# Fitting an antibody Fv to an acyl carrier protein

The site on this Prevotellaceae acyl carrier protein poses a mixed chemical problem: exposed leucines on a helix lie among carboxylates and polar loops. A binder has to cover the hydrocarbon without stranding those polar groups away from water.

The target sequence: MERKELTEKVKECIKSSLSDVKAVDELNDDTPLIAEDGETGLFDNSLCVLEVTSGLVTEFEVDPAIFKKESFKNVATLVDTIEEALGKK

The starting Fv: VH: DVKLQESGGGSVKLGGSLKLSCVVSGFTFSSHVMSWVRQTPEKRLELVAVIIIKTSFAYYPDNVKGRFTISRDNAENTLYLQMSSLKSEDTALYYCARLNRKDVSFEYWGQGTSVTVSS VL: DIQLTQSPASLAVSLGQRATISCRASQSVAFKGKQQLHWYQHKPGQPPKLLIKYATDLESGVPARFSGSGSGTDFTLNIHPVEEEDTATYYCQHFYIPDVTFGGGTKLEIK

Backbone model:
């Protein structure tokens, strides 16, 4: 799977996983998810992490243990995490 | 009226197993994040497990991970906690609680079911 | 992990006076401009009850004699005037990925 296609599927999964909680309109590769400074970022709390992780595990059939705190810095880092796991399949 | 009713507590020996249940009413169970929280004999409150809405995906603190399994039966409006390899530190009053997805507060709690782990 | 330290462990307050309960976090609990700290009341024989969200936001149906304040690492629950029904243990609660942490509790008695 090409990285561009993977990125779009990850973005759709984020939007779907949060649809009941938060409106999510535009996502870019550098969109922060968990901001280090606690000021910005798409995710409002730690449950957003669990909801999105669940959606990604279901969509890509990956081991949930591949996701680390660093994976959720921004969209690109999340895609990196999944791309690495899929390459090992 | 939101109601949560735990059951299945009791006395169990070290290394034993026990399954707790929580029957709920007064809300759409399948659309809510649910949890187990326990109160130790020292009166401390500790999160035990969280189960999210769309999957059986669950979070566990390190001290119960691998020993406890949270699950839900949306058709029966019932939350479960399967406990195994029980230790003395697992002695507690176990609460079923509904977690608010937006602020991570425990907005409704049951009356609790008591678990005593003895040698 | 973030640890929450409550003080005092217990206190006795005369009817009508002020009770002040402290919760100190080992790290700041601020996130997106909101203090990720909640307060609960646990009366004997009853389940815990949520009193205050986000350090200061009173839950619906909670009497105005309860108030919360603080930011960052230092938080306070105030009860004024104290009534007999306020006999309970009070807990602060914080969450951060993936942890949910409760304070050790403060037992309030009416003398």
């Amino acid at each position: 799977m090409e990285r561009k296609e993977l990125t779009e599927k990850v973005k759709e999964c984020i939007k779907s996983s949060l649809s009941d909680v938060k409106a999510v309109d535009e996502l870019n590769d550098d969109t922060p998810l968990i901001a280090e400074d606690g000021e910005t970022g798409l995710f409002d709390n730690s449950l957003c992490v669990l909801e999105v992780t669940s959606g990604l595990v279901t969509e890509f059939e990956v081991d949930p243990a591949i996701f680390k705190k660093e994976s959720f810095k921004n969209v690109a880092t999340l895609v990196d995490t999944i791309e690495e796991a899929l390459g090992k399949k | 009226d939101v109601k949560l009713q735990e059951s299945g507590g009791g006395s169990v020996k070290l290394g034993g197993s026990l399954k707790l249940s929580c029957v709920v009413s007064g809300f759409t169970f399948s659309s809510h994040v649910m949890s187990w929280v326990r109160q130790t004999p020292e009166k401390r409150l500790e999160l035990v497990a969280v189960i999210i809405i769309k999957t059986s995906f669950a979070y566990y603190p390190d001290n119960v991970k691998g020993r406890f399994t949270i699950s839900r039966d949306n058709a029966e409006n019932t939350l479960y906690l399967q406990m195994s390899s029980l230790k003395s530190e697992d002695t507690a009053l176990y609460y079923c609680a509904r977690l608010n997805r937006k602020d991570v507060s425990f907005e409704y709690w049951g009356q609790g079911t008591s678990v005593t782990v003895s040698s | 992990d973030i640890q929450l330290t409550q003080s005092p462990a217990s206190l006795a307050v005369s009817l009508g006076q002020r009770a002040t309960i402290s919760c100190r976090a080992s790290q700041s609990v601020a996130f997106k401009g909101k203090q990720q700290l909640h307060w609960y009341q646990h009366k004997p024989g009853q389940p815990p009850k949520l009193l205050i969200k986000y350090a200061t936001d009173l839950e619906s149906g909670v009497p105005a004699r309860f108030s919360g304040s603080g930011s960052g690492t230092d938080f306070t629950l105030n009860i004024h005037p104290v009534e007999e029904e306020d006999t309970a243990t009070y807990y602060c609660q914080h969450f951060y990925i993936p942890d949910v942490t409760f304070g050790g509790g403060t037992k309030l008695e009416i003398k």

All structures and binding changes here come from computation, and none has been checked by experiment. Binder residues are marked HC (heavy chain) or LC (light chain) and numbered sequentially along each chain; unmarked residues belong to the target.

## The helix face and the neighbouring loop

The HC Ile52→Gln + HC Asp103→Trp mutant is predicted to bind far less avidly than the starting design. HC Ile52 rests on Leu50 and Glu51, while HC Asp103 only grazes Asn45. The mutant has no reliable pose, so either a polar amide over the leucine or a bulky indole in CDR-H3 could be responsible.

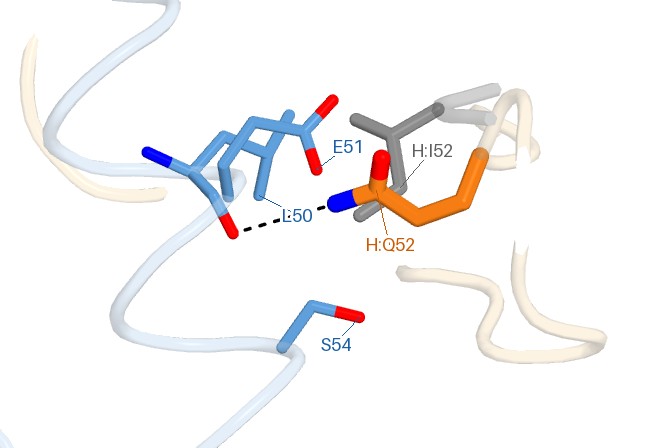
HC Ile52→Gln beside Leu50, Glu51 and Ser54, with the old side chain gray, the new one orange and target residues blue. In every panel, a dashed line is a polar contact in that particular model; the text follows the consensus of the predictions, so the two can differ.

With HC Lys54→Glu + LC Lys32→Leu, the modelled hold on the target loosens sharply. HC Lys54 donates a hydrogen bond to the Ser16 backbone, and LC Lys32 bonds to the Gly38 and Gly41 backbones and pairs with Asp44. Removing two positive charges and adding a negative one plausibly suits this acidic target poorly, but no dependable pose emerges to show it.

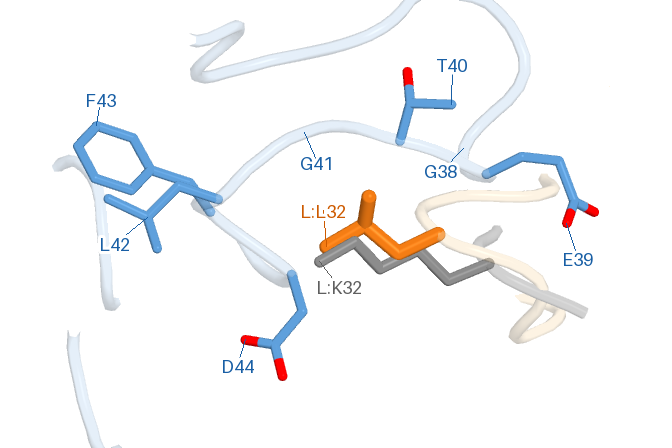
LC Lys32→Leu at the loop from Gly38 to Asp44.

The LC Phe31→Trp form is expected to grip more tightly, and becomes the running best. The phenylalanine in CDR-L1 reaches only Gly38 and Asp44. Tryptophan spreads across Ile34 and Phe43 through Ser46, and hydrogen-bonds to the backbone of Phe43 and Asp44. The indole probably suits this loop because it offers both a broad face and an NH donor.

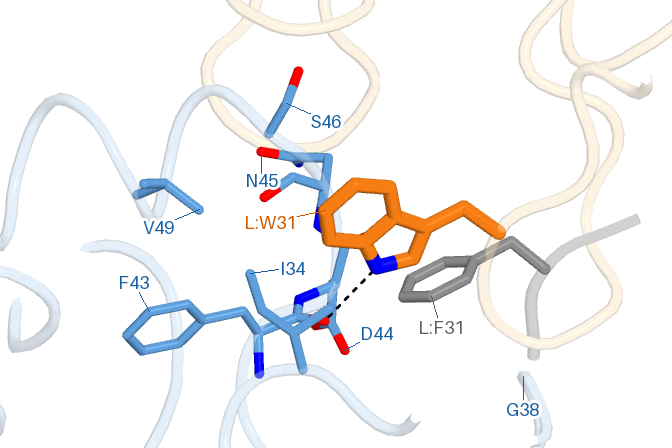
LC Phe31→Trp among Ile34, Gly38, Phe43 through Ser46, and Val49.

## The third CDRs and the start of the helix

When HC Ile52→Lys + HC Lys102→Glu + LC Tyr96→Thr is introduced into the running best, predicted binding declines steeply. HC Ile52 covers Leu50, Glu51 and Ser54, HC Lys102 contacts Val21 and the Asn45 main chain, and LC Tyr96 brushes Ser46. The mutant cannot be placed with confidence. Putting a charge against Leu50 is a plausible cost, though only one of three suspects.

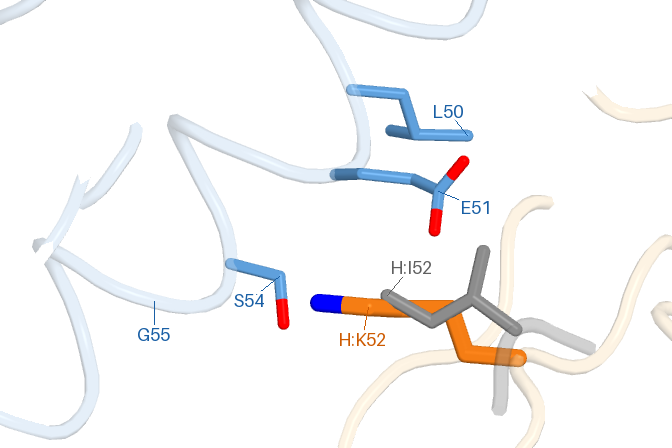
HC Ile52→Lys, laid onto the earlier pose, near Leu50, Glu51, Ser54 and Gly55.

The HC Phe57→Tyr + HC Arg101→Phe + LC Phe95→Tyr mutant should, by the model, bind less avidly than the running best. HC Arg101 forms salt bridges with Asp20 and Glu51, which phenylalanine cannot replace. The pose shifts: HC Phe101 lies on Ser46 and Leu50, HC Tyr57 leaves Leu50 and Ser54 for Pro64, and LC Tyr95 trades Leu47 for Ser46. The lost charge pairs are a likely contributor.

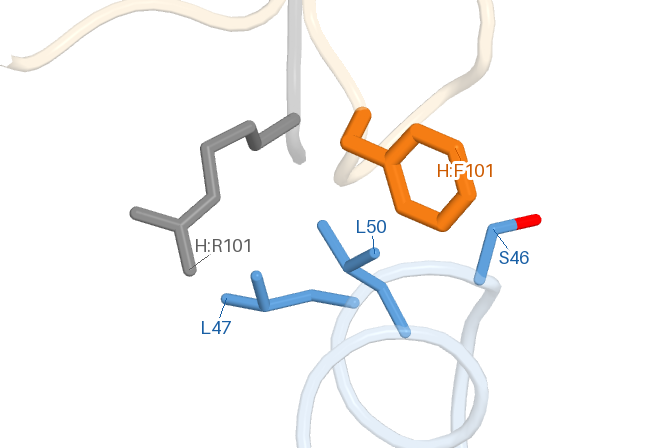
HC Arg101→Phe near Ser46, Leu47 and Leu50, with the old binder laid onto the new pose.

## Around the rim

With LC Gln36→Phe, the computed hold loosens. The glutamine scarcely meets Asp44 and Asn45, whereas the ring presses on Asp44. Meanwhile HC Arg101 lets go of Val21 and Leu47, and HC Lys102 loses its backbone bond to Asn45. In this setting, the added bulk seems to unsettle CDR-H3.

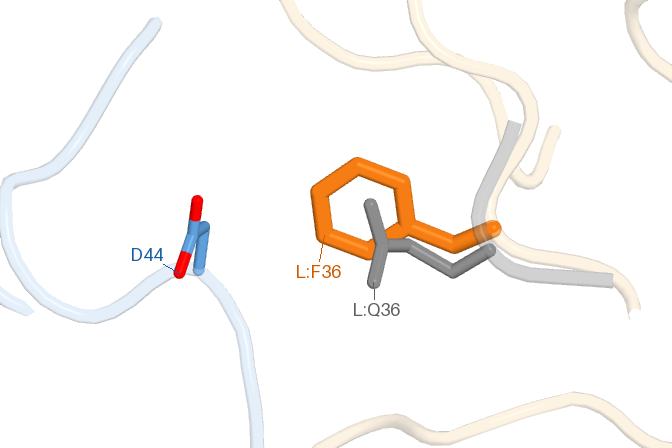
LC Gln36→Phe beside Asp44, with the old binder laid onto the new pose.

The HC Phe57→Leu + LC Gly33→Arg form is predicted to grip about as tightly as the running best, which stays in place. The leucine keeps Ser54 but gives up Leu50. The arginine lies against Glu39 without forming a salt bridge. Both changes may be minor, or they may cancel.

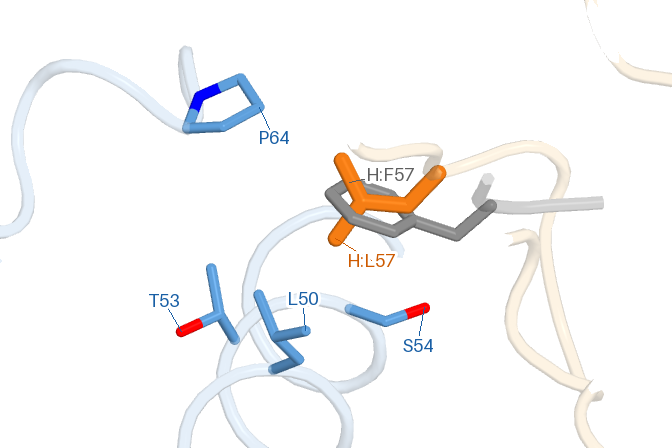
HC Phe57→Leu near Leu50, Thr53, Ser54 and Pro64.

When HC Val104→Thr + LC Lys32→Ser + LC Tyr96→His is introduced, modelled binding improves, and all three mutations are carried forward. Threonine sits on Asn45 as valine did, and histidine still only skims Ser46. Serine surrenders the lysine's hydrogen bonds and its salt bridge to Asp44, but also ends a like-charge approach to Lys22, while LC Trp31 gains Val49. The contacts do not reveal which change helps, but the lysine is evidently dispensable here.

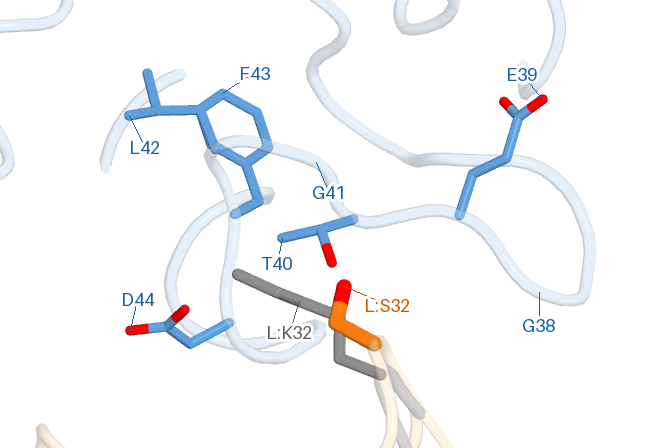
LC Lys32→Ser at the loop from Gly38 to Asp44.

## The heavy chain around Glu51 and Ser54

The HC Val33→Thr + HC Lys102→Glu mutant is expected to bind less avidly than the running best. Threonine adds a hydrogen bond to Glu51, which valine hardly reaches, and HC Glu102 keeps the lysine's contacts with Val21 and Asn45. A new carboxylate near Asp20 could be unfavourable, but the contacts themselves do not explain the decline.

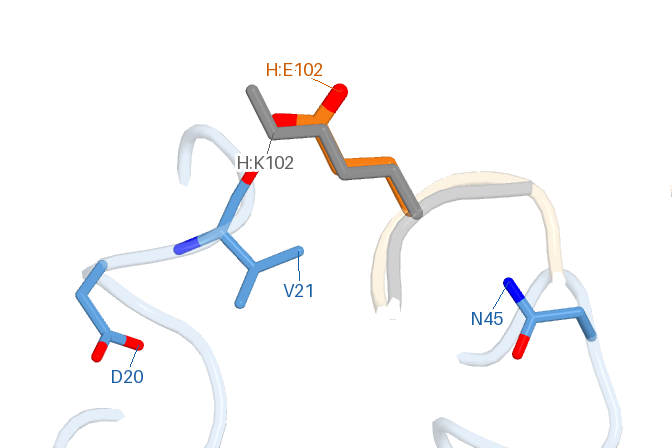
HC Lys102→Glu near Asp20, Val21 and Asn45.

With HC Lys54→His + HC Phe57→Leu + LC Ile97→Thr, the predicted hold is essentially unchanged, and the mutations are not kept. HC position 54 remains marginal. HC Leu57 retains Leu50 and Ser54 but not Val57 or Pro64. LC Thr97 keeps the backbone bond to Ser46 and exchanges packing on Leu50 for Ser46 and Val49. These positions appear to have some latitude.

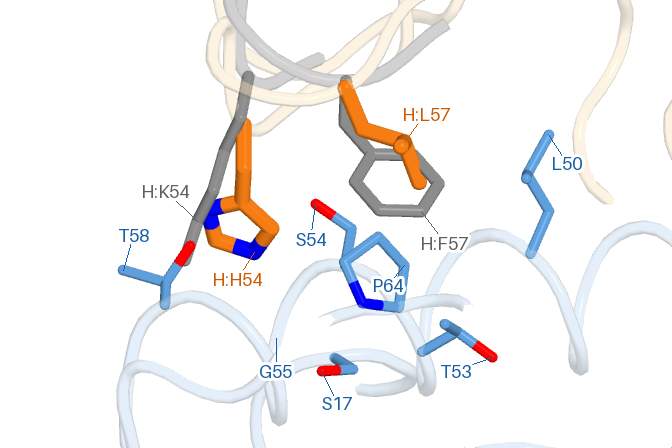
HC Phe57→Leu + HC Lys54→His near Ser17, Leu50, Ser54, Gly55 and Pro64.

## The stretch from Asn45 to Glu51

The LC Gln36→Lys + LC Phe95→Tyr form grips far less tightly in the model. Lysine finds no salt bridge with nearby Asp44, and tyrosine leaves the phenylalanine's seat on Leu47, barely reaching Leu50. The pose shifts, costing HC Phe57 its Leu50 contact and HC Lys102 and HC Thr104 their hold on Asn45. A hydroxyl may be awkward beside Leu47, though the lysine could also be responsible.

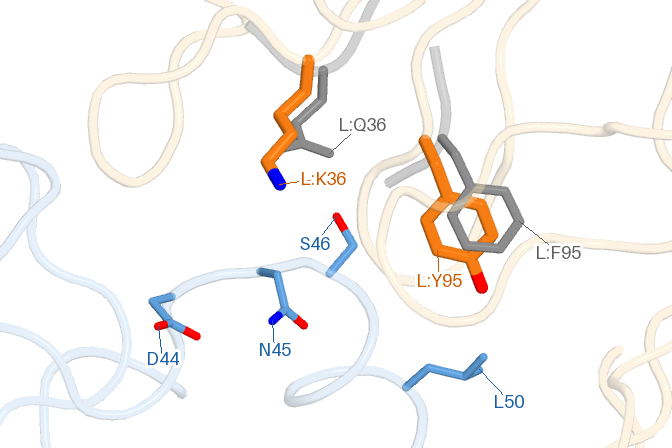
LC Phe95→Tyr + LC Gln36→Lys near Asp44, Asn45, Ser46 and Leu50, with the old binder laid onto the new pose.

When HC Ile53→Met + HC Tyr59→Leu + LC Ile97→Gln is introduced, computed binding holds roughly steady, so the running best stands. Methionine stays at the fringe of Glu51. HC Leu59 settles onto Leu50, while LC Gln97 leaves it and keeps the backbone bond to Ser46. HC Leu99 also loses Leu47, so gains and losses in packing may balance.

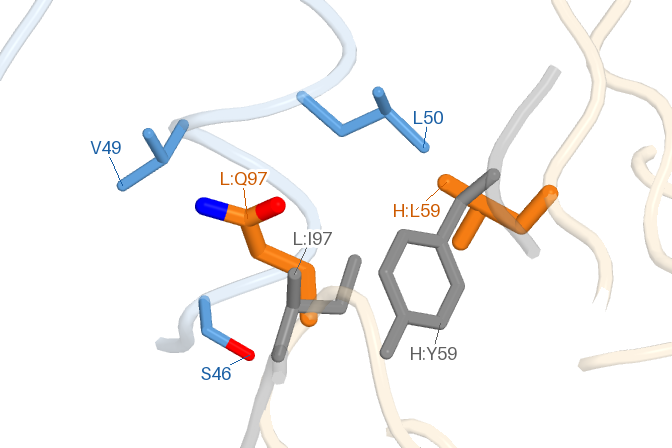
LC Ile97→Gln + HC Tyr59→Leu near Ser46, Val49 and Leu50.

The HC Asn100→Tyr + HC Asp103→Pro + LC Phe95→Tyr mutant is predicted to bind much less avidly than the running best. HC position 100 still only grazes Leu47, HC Pro103 loses the aspartate's light touch on Asn45, and this time LC Tyr95 stays on Leu47. However, HC Lys102 loses its Asn45 bond and HC Arg101 leaves Val21. Proline may distort CDR-H3, although LC Tyr95 also recurs in mutants that fare poorly.

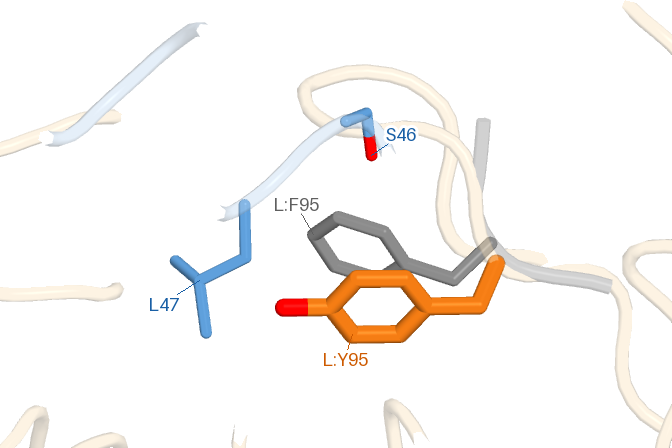
LC Phe95→Tyr beside Ser46 and Leu47.

With HC Ile52→Leu + HC Leu99→Phe + LC Trp31→Tyr, the expected hold loosens greatly. HC Leu52 keeps Leu50 and Glu51 but loses Ser54, and HC Phe99 stays on Leu47. LC Tyr31 preserves the bond to the Phe43 backbone yet no longer covers Ile34, Ser46 or Val49. That smaller footprint suggests the indole's breadth matters, though the heavy-chain changes may share the cost.

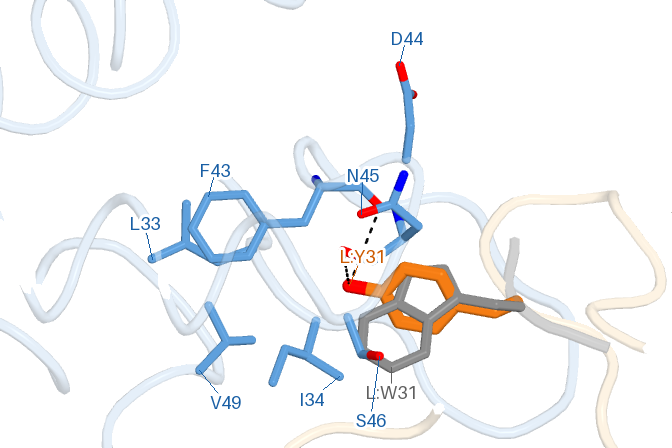
LC Trp31→Tyr among Leu33, Ile34, Phe43 through Ser46, and Val49.

The HC Val33→Thr form is modelled to grip less tightly. Both side chains scarcely reach Glu51, and the hydrogen bond seen earlier is absent. Perhaps the hydroxyl costs more to desolvate than it recovers, with or without that bond. This mutation alone could therefore explain the earlier decline alongside HC Lys102→Glu.

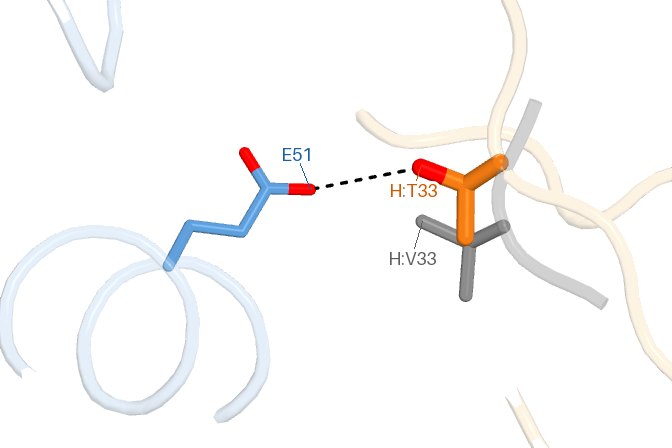
HC Val33→Thr beside Glu51.

When LC Gln36→Phe + LC Ile97→Pro is introduced, predicted binding improves, and both mutations are kept. The ring now rests on Asn45, where the glutamine made little contact. Proline gives up Leu50 and the backbone bond to Ser46, but LC Phe95 takes over that bond, LC His96 packs on Ser46, and HC Arg101 gains a backbone bond to Asn45. Proline may reshape CDR-L3 favourably. LC Phe36 was unfavourable alone in an earlier background, so its effect may depend on its neighbours.

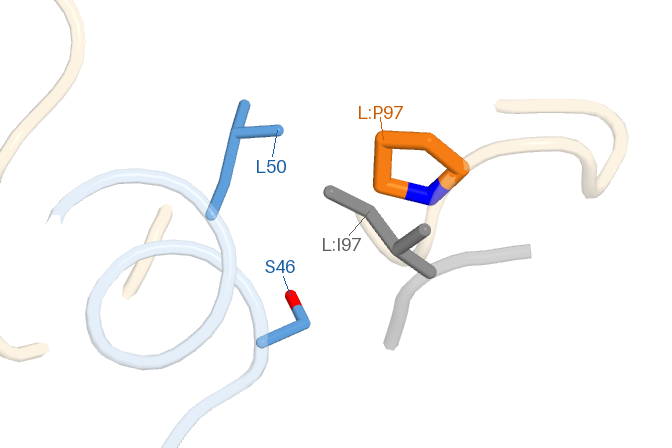
LC Ile97→Pro near Ser46 and Leu50.

## The whole interface

This last mutant is the overall best, with a confidently modelled interface and predicted binding far better than the start. It carries HC Val104→Thr + LC Phe31→Trp + LC Lys32→Ser + LC Gln36→Phe + LC Tyr96→His + LC Ile97→Pro.

Its sequence: VH: DVKLQESGGGSVKLGGSLKLSCVVSGFTFSSHVMSWVRQTPEKRLELVAVIIIKTSFAYYPDNVKGRFTISRDNAENTLYLQMSSLKSEDTALYYCARLNRKDTSFEYWGQGTSVTVSS VL: DIQLTQSPASLAVSLGQRATISCRASQSVAWSGKQFLHWYQHKPGQPPKLLIKYATDLESGVPARFSGSGSGTDFTLNIHPVEEEDTATYYCQHFHPPDVTFGGGTKLEIK

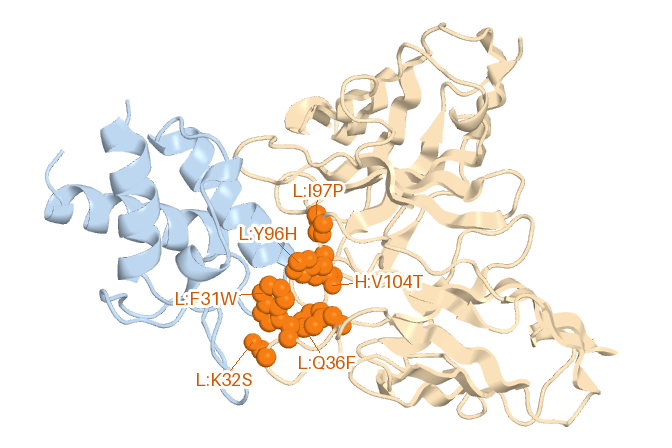
The final complex, with the target pale blue, the binder pale orange and side chains that differ from the start as orange spheres.

The predictions favour tryptophan at LC 31, spanning Ile34 to Val49 and donating to the loop backbone; it is the only gain traced to a single mutation. They favour nonpolar cover for Leu47 from HC Val33, HC Leu99 and LC Phe95, and for Leu50 from HC Ile52 and phenylalanine or leucine at HC 57. HC Arg101 supplies the charge for Asp20 and Glu51, HC Thr55 bonds to Ser54, and the backbones of CDR-H3 and CDR-L3 hold Asn45 and Ser46. At the rim, the preferred design pairs LC Phe36 with LC Pro97 and keeps a small serine at LC 32.

The predictions argue against threonine at HC 33 and against changes that pull CDR-H3 off Asn45. Polar or charged residues at HC 52, tyrosine at LC 95 and loss of HC Arg101 also look best avoided, though each appears only alongside other mutations.